User: The target is a bacterial Tox-MPTase4 domain-containing protein.

Target sequence: MAAKGTTDFIEGRLGGVLYDTTKLGRLEGYLGRRGVTLQVGDEFLPLGKAGGFDAVNGRLALKSNPTEYEVWHELNHYIQYRKLGPEAYSAQGRIAKEQYVFDALENSPKRWGALTPEQRTHAVDYIYAVGGIR

Starting antibody Fv, numbered sequentially along each chain: VH: EVQLVQSGAEVKKPGSSVKVSCKASGYSLDDDAINWVRQAPGQGLEWMGEILPEYDKAFYAQKFQGRVTITADKSTSTAYMELSSLRSEDTAVYYCARPRNSKNRPGAFTYWGQGTTVTVSS VL: DIQMTQSPSSLSASVGDRVTITCRISENVGKYLAWYQQKPGKAPKLLIYAADSLEDGVPSRFSGSGSGTDFTLTISSLQPEDFATYYCQHDFGVSYTFGQGTKLEIK

Modelled complex:
Amino acid sequence: MAAKGTTDFIEGRLGGVLYDTTKLGRLEGYLGRRGVTLQVGDEFLPLGKAGGFDAVNGRLALKSNPTEYEVWHELNHYIQYRKLGPEAYSAQGRIAKEQYVFDALENSPKRWGALTPEQRTHAVDYIYAVGGIR
Amino acid sequence: EVQLVQSGAEVKKPGSSVKVSCKASGYSLDDDAINWVRQAPGQGLEWMGEILPEYDKAFYAQKFQGRVTITADKSTSTAYMELSSLRSEDTAVYYCARPRNSKNRPGAFTYWGQGTTVTVSS
Amino acid sequence: DIQMTQSPSSLSASVGDRVTITCRISENVGKYLAWYQQKPGKAPKLLIYAADSLEDGVPSRFSGSGSGTDFTLTISSLQPEDFATYYCQHDFGVSYTFGQGTKLEIK
Repeated sequence: MAAKGTTDFIEGRLGGVLYDTTKLGRLEGYLGRRGVTLQVGDEFLPLGKAGGFDAVNGRLALKSNPTEYEVWHELNHYIQYRKLGPEAYSAQGRIAKEQYVFDALENSPKRWGALTPEQRTHAVDYIYAVGGIR
Repeated sequence: EVQLVQSGAEVKKPGSSVKVSCKASGYSLDDDAINWVRQAPGQGLEWMGEILPEYDKAFYAQKFQGRVTITADKSTSTAYMELSSLRSEDTAVYYCARPRNSKNRPGAFTYWGQGTTVTVSS
Repeated sequence: DIQMTQSPSSLSASVGDRVTITCRISENVGKYLAWYQQKPGKAPKLLIYAADSLEDGVPSRFSGSGSGTDFTLTISSLQPEDFATYYCQHDFGVSYTFGQGTKLEIK
């Protein structure tokens, strides 16, 4: 059972660097101008979920105190949405959407290198679990 | 004292390319978007595209897909717009523009470069 | 395809006149609309953001109103420096669109 309101992290989940709060505010403005509401808080997510991008309703949700890894994951869903447009994005299955996000992170030496070993393991385990490839 | 300073005027032949620079001063070029807008003589303003600050990813107006490339170099606080396969109708003033760097503020363009005149002629 | 139509396309007025310029948009953009002033040879200057918020340093004779699809820029008493072209712009969705402009000329 996932806990509610556990938010007093000194360090991020999986040892990851927390996303800078000033950058988070800028991202909120950027997304809002494109019709995407940034929602930061555990109350915006189903139990057990770390984040989500809802293209249909224009929402990008993150848990409280998000790590850079968590933000980059959801932002890459948004990036793919922007590149494909609503129809092509929605026509994809889950594997194609998650494969794009994994490839975008792994193909960025700067961002991939900034992840902790635990976060990189999580990313690899996740893409295989959804049926993708490395 | 935020300023966006663009490169100088260009005269180009049809079929060639132009690359216009936009250097930010007073703020570093950070995660905020840089936008490119053009204006043909006697015409209105036309948005060309923007660069997504976090990932150095650009998004383009459909009209310019395949011909425009927008990039940024954070180390020099400079954004670039390159337009290829130039035609006479690409003759215009090209502006860079960005919103005020403030969370929760809608992203109207507070800061504009001085404009770069690009003339495409034989 | 978001269509933006400014009305009127041009307008002649005298110093001291009250002027109203409208912007109609084919889709609901909430309050994601801005107004710009542009003088010949100059970059546009932001006047109003978020439909009705006055940009810092812009005289209070400028005001904006509206939401959704219908928006208005009002200049309560024209000054000589207000003769310019005015543009609305939405900044909602995956692209930005400008209206075609309204040229405000001295009568």

Model: All structures and binding effects here are computational predictions, with no experimental measurements behind them.

User: What happens with heavy-chain D31E/Y55R plus light-chain F92M?

Model: Predicted affinity decreases sharply, and the mutant cannot be placed reliably. In the starting template, heavy-chain D31 grazes target K23 and R26, and light-chain F92 rests on target G35. Heavy-chain Y55, in CDR-H2, contacts target W72, L75, I79 and R111 and hydrogen-bonds to N76. Arginine plausibly suits that largely hydrophobic patch poorly, but no replacement is isolated.

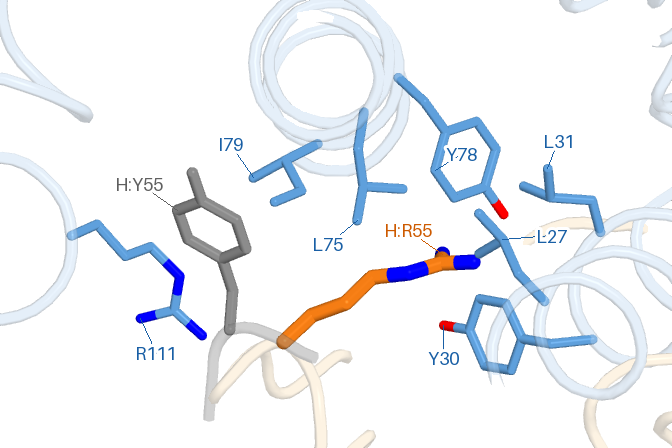
Heavy-chain Y55R overlaid on the template pose near target L75, I79 and R111, with the old side chain gray, the new one orange and target residues blue. Here and below, any dashes link polar atoms that lie close in one sampled model; the text goes by what most predictions agree on, which may be fewer bonds.

User: What about heavy-chain N35T/F59E with light-chain V94E?

Model: This mutant ranks far lower, with no dependable pose. Heavy-chain N35 has no lasting contact, whereas heavy-chain F59 lies against target I79, R82 and K83, and light-chain V94 against R82. Glutamates might complement those basic residues but sacrifice nonpolar packing; the individual effects remain unknown.

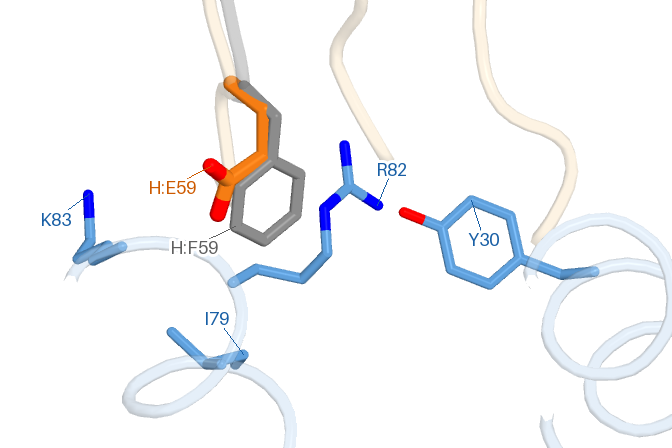
Heavy-chain F59E overlaid on the template pose beside target I79, R82 and K83.

User: And light-chain F92Y?

Model: Predicted affinity is essentially unchanged. Either ring in this CDR-L3 position covers target G35, and the added hydroxyl finds no partner. Light-chain Y32 loses its contacts with target G32, at little apparent cost.

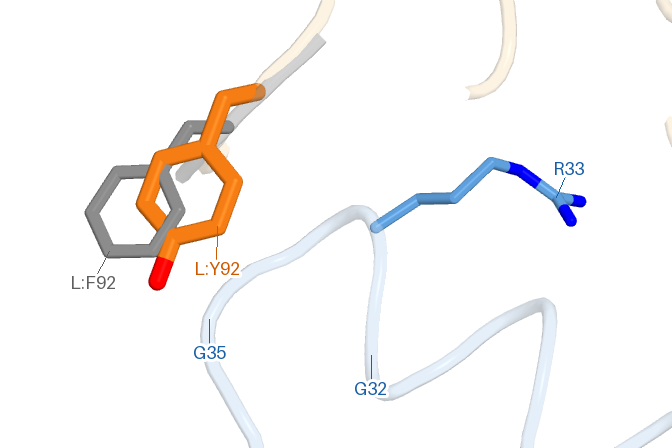
Light-chain F92Y near target G32, R33 and G35.

User: How does light-chain Y96W fare?

Model: It ranks level with the template. Tryptophan keeps tyrosine's packing against target R34 but drops its hydrogen bond. Light-chain F92 and G93 gain contacts with target R33 while light-chain Y32 loses its own with G32 and R33, so the changes may cancel.

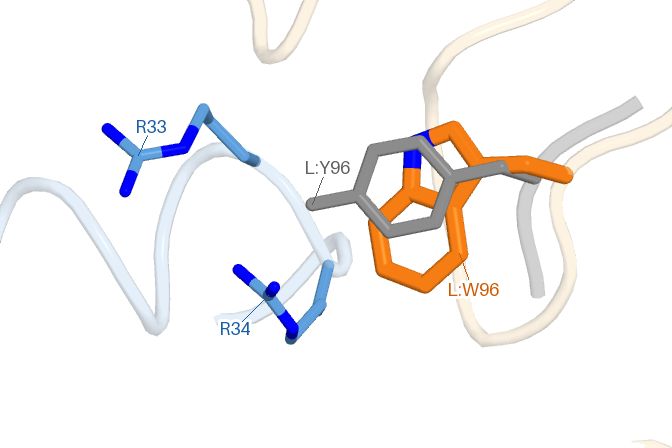
Light-chain Y96W beside target R33 and R34.

User: What does light-chain G93E do?

Model: It is expected to reduce affinity substantially. Glycine skims target R33, R34 and G35; glutamate only brushes the arginines, forming no salt bridge. Light-chain Y32 loses its hydrogen bond to target G32, while heavy-chain Y55 gains one to R111. These contacts hardly explain the drop; perhaps the loop needs glycine's flexibility.

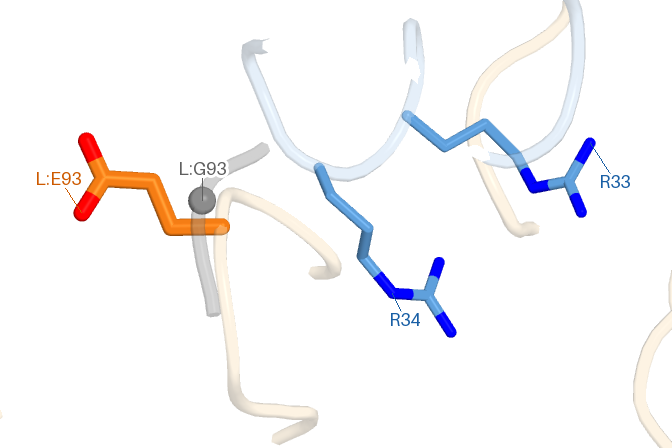
Light-chain G93E next to target R33 and R34.

User: What about light-chain Y32W, in CDR-L1?

Model: The ranking holds about steady. Tyrosine hydrogen-bonds to the target G32 backbone and leans on G32 and R33, while tryptophan makes no persistent contact. Those interactions therefore seem dispensable in this template.

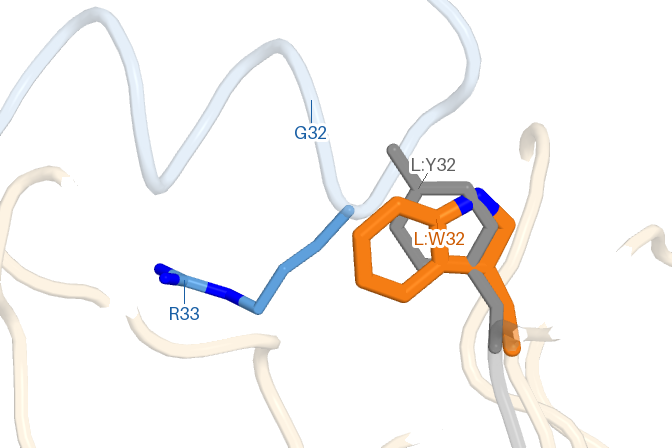
Light-chain Y32W near target G32 and R33.

User: Suppose heavy-chain F59Y accompanies light-chain Y32M/V94S?

Model: A large decrease in affinity is predicted, and the pose becomes uncertain. The replacements add a hydroxyl by target I79, R82 and K83, remove the ring at G32 and R33, and shrink the side chain against R82. Lost packing could matter, but the three cannot be separated.

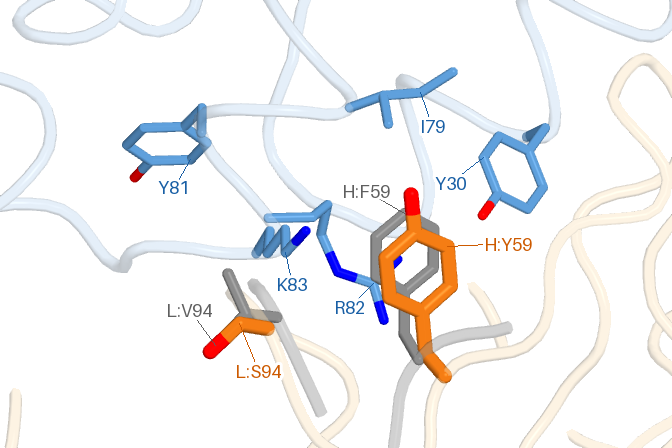
Heavy-chain F59Y and light-chain V94S around target I79, Y81, R82 and K83.

User: And heavy-chain E50G?

Model: This replacement ranks far lower and yields no trustworthy pose. Heavy-chain E50, in CDR-H2, forms salt bridges with target R34 and R82 and both touches and hydrogen-bonds to Y30. Glycine can supply none of these side-chain interactions, suggesting that the glutamate anchors the interface.

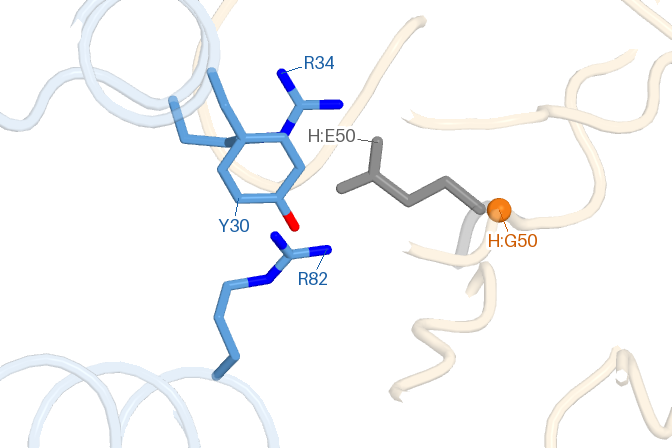
Heavy-chain E50G overlaid on the template pose among target Y30, R34 and R82.

User: What follows from heavy-chain D30W, in CDR-H1?

Model: Little change in affinity is expected. Aspartate only grazes target R26, and tryptophan finds no stable partner, as befits a peripheral position. Light-chain Y32 loses contact with target G32. The starting design remains the template.

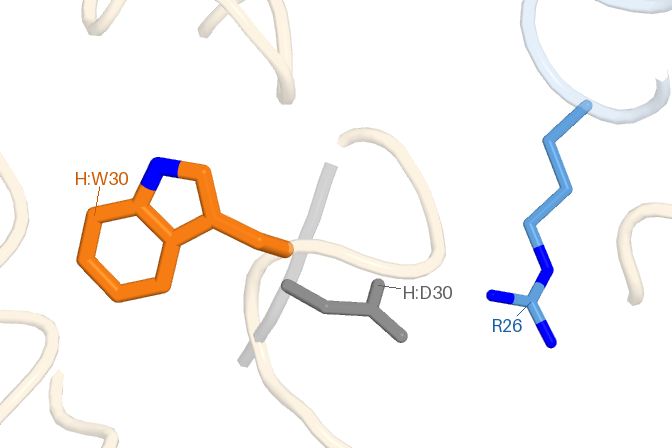
Heavy-chain D30W near target R26.

User: How about heavy-chain D32E with light-chain D91S/V94T?

Model: Predicted affinity increases, making this the new template. Heavy-chain D32 has no regular contact, but the longer glutamate reaches target R26 in a salt bridge. Light-chain D91 merely brushes target R33 and R34, whereas S91 makes a backbone hydrogen bond to R33, as do light-chain G93 and S95. Light-chain T94 trades valine's packing on target R82 for a backbone hydrogen bond.

Some light-chain contacts disappear, including Y96's hydrogen bond to target R34. Better pairing with arginines may explain the gain, though no single replacement can take the credit.

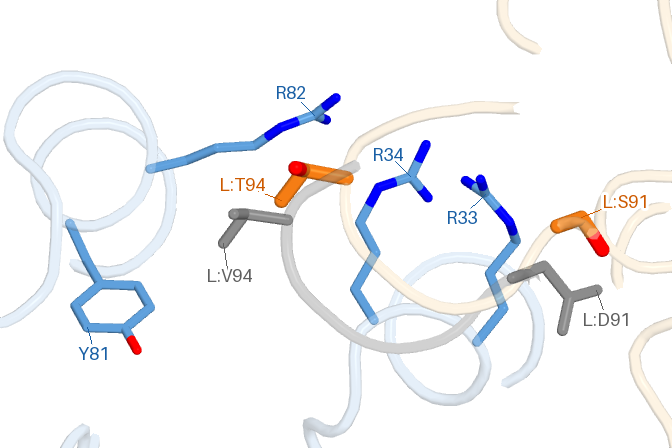
Light-chain D91S/V94T near target R33, R34, Y81 and R82.

User: What does heavy-chain P106K do in CDR-H3?

Model: The mutant ranks much lower than the new template. Proline sits against target G29 and R33, while lysine scarcely reaches R33. Heavy-chain S102 and K103 lose packing on target R26 and G25, although K103 gains a salt bridge to E28. Losing proline's rigidity and adding positive charge near arginine may both contribute.

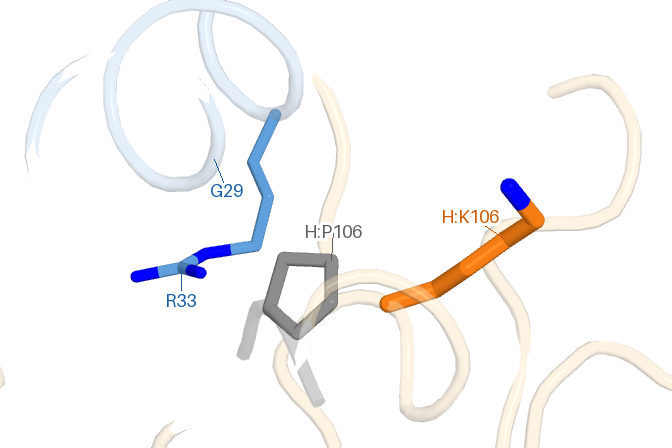
Heavy-chain P106K beside target G29 and R33.

User: And heavy-chain E32Y?

Model: Predicted affinity decreases steeply, with no reliable pose. Glutamate lies against target R26 and pairs with its charge, a salt bridge that bulky, neutral tyrosine cannot form. With the earlier aspartate making no lasting contact, this suggests that both charge and reach matter.

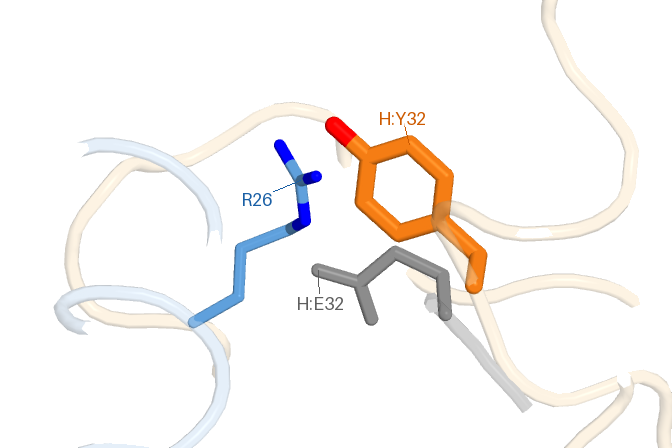
Heavy-chain E32Y near target R26.

User: What comes of heavy-chain K57V, in CDR-H2?

Model: It is expected to enhance affinity and becomes the template. Both side chains touch target I79, but valine likely suits that hydrophobic partner better and removes a positive charge facing a basic surface. Heavy-chain E54 gains hydrogen bonds to target Y19 and W72, and heavy-chain R100 a backbone bond to R26. Heavy-chain D31 loses a salt bridge to target R26, and light-chain S95 its bond to R33.

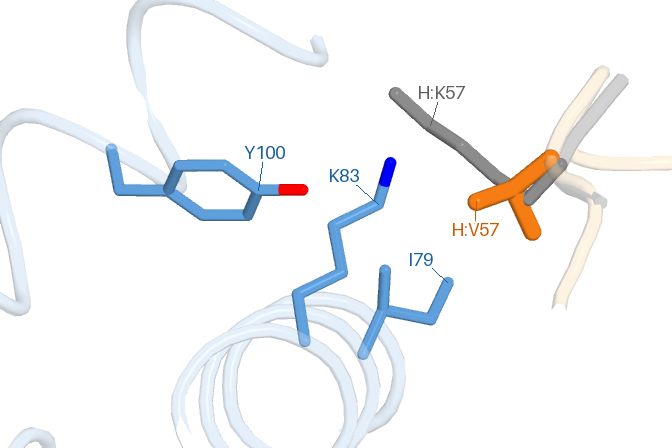
Heavy-chain K57V with target I79, K83 and Y100.

User: What about heavy-chain R100S, in CDR-H3?

Model: This mutant ranks higher and takes over as the template. Arginine's backbone hydrogen bond to target R26 gives way to serine's faint contact with R33, and the pose shifts. Heavy-chain E32 now forms salt bridges with target R33 and R34 instead of R26. Heavy-chain Y55 gains packing on target L27, while heavy-chain E54 loses its bond to Y19. Shedding bulk and positive charge may permit this rearrangement.

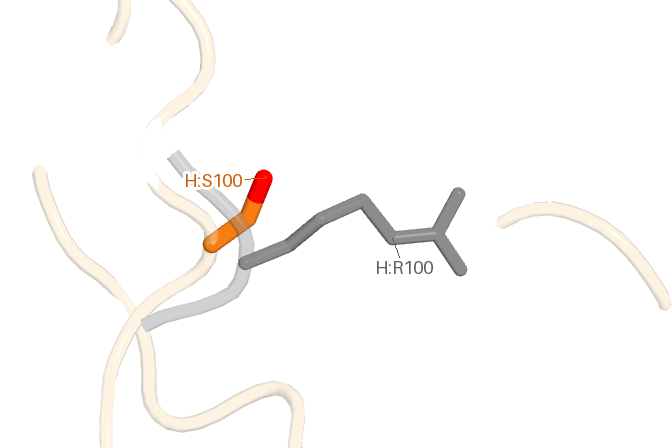
Heavy-chain R100S, with the previous binder overlaid on the new pose and no target residue close enough to draw.

User: And heavy-chain N104K, in the same loop?

Model: Predicted affinity decreases, so the template stays. Neither side chain holds a target contact, but heavy-chain S102 loses its backbone hydrogen bond to target R33, and light-chain Y32 its packing on R34. The effect seems indirect, perhaps through charge repulsion or loop shape.

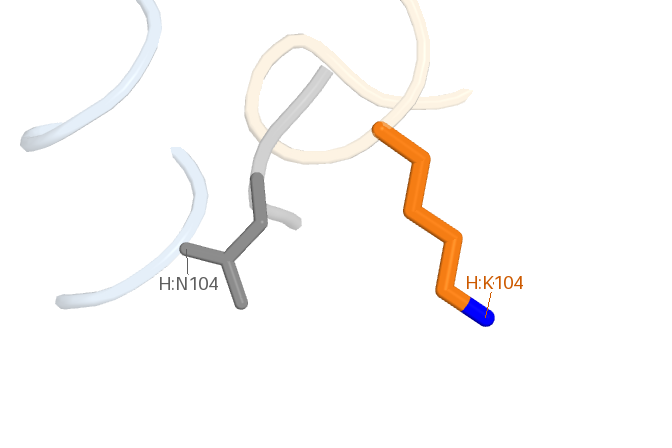
Heavy-chain N104K, with the previous binder overlaid on the new pose and no target residue near enough to show.

User: Which design is best overall, and what does this target want?

Model: Heavy-chain D32E/K57V/R100S with light-chain D91S/V94T ranks far higher than the start and has a confidently predicted interface.

Final sequence: VH: EVQLVQSGAEVKKPGSSVKVSCKASGYSLDDEAINWVRQAPGQGLEWMGEILPEYDVAFYAQKFQGRVTITADKSTSTAYMELSSLRSEDTAVYYCARPSNSKNRPGAFTYWGQGTTVTVSS VL: DIQMTQSPSSLSASVGDRVTITCRISENVGKYLAWYQQKPGKAPKLLIYAADSLEDGVPSRFSGSGSGTDFTLTISSLQPEDFATYYCQHSFGTSYTFGQGTKLEIK

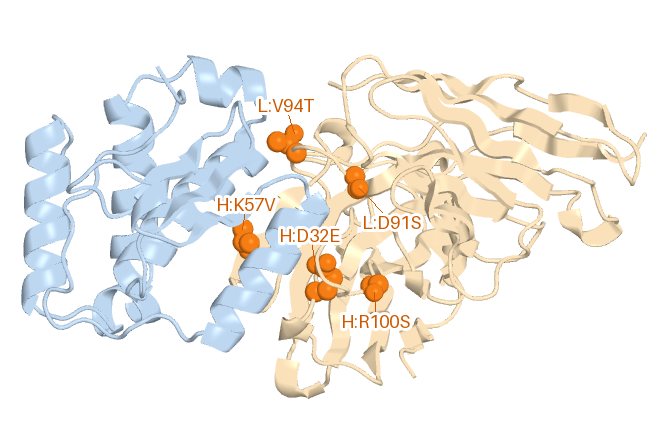
The whole final complex, with the target pale blue, the binder pale orange and side chains differing from the start as orange spheres.

The predictions favor glutamates facing the target's helical arginines: heavy-chain E32 against R33 and R34, E50 against R34 and R82, and E54 against R26. They also favor aromatic or hydrophobic side chains alongside, with heavy-chain L52 on target Y30, Y55 on L27 and L75, and V57 and F59 on I79.

Small polar residues suit heavy-chain position 100 and, in the combination tried, light-chain positions 91 and 94, with T94 nestling against target Y81, R82, G85 and P86. Light-chain positions 32, 92 and 96 tolerate the aromatic swaps tried, without gain.

The predictions argue against removing the heavy-chain E32 or E50 carboxylates, adding lysine at heavy-chain position 104 or 106, and replacing light-chain G93 with glutamate. Negative charge appears to help where it can actually pair with a target arginine.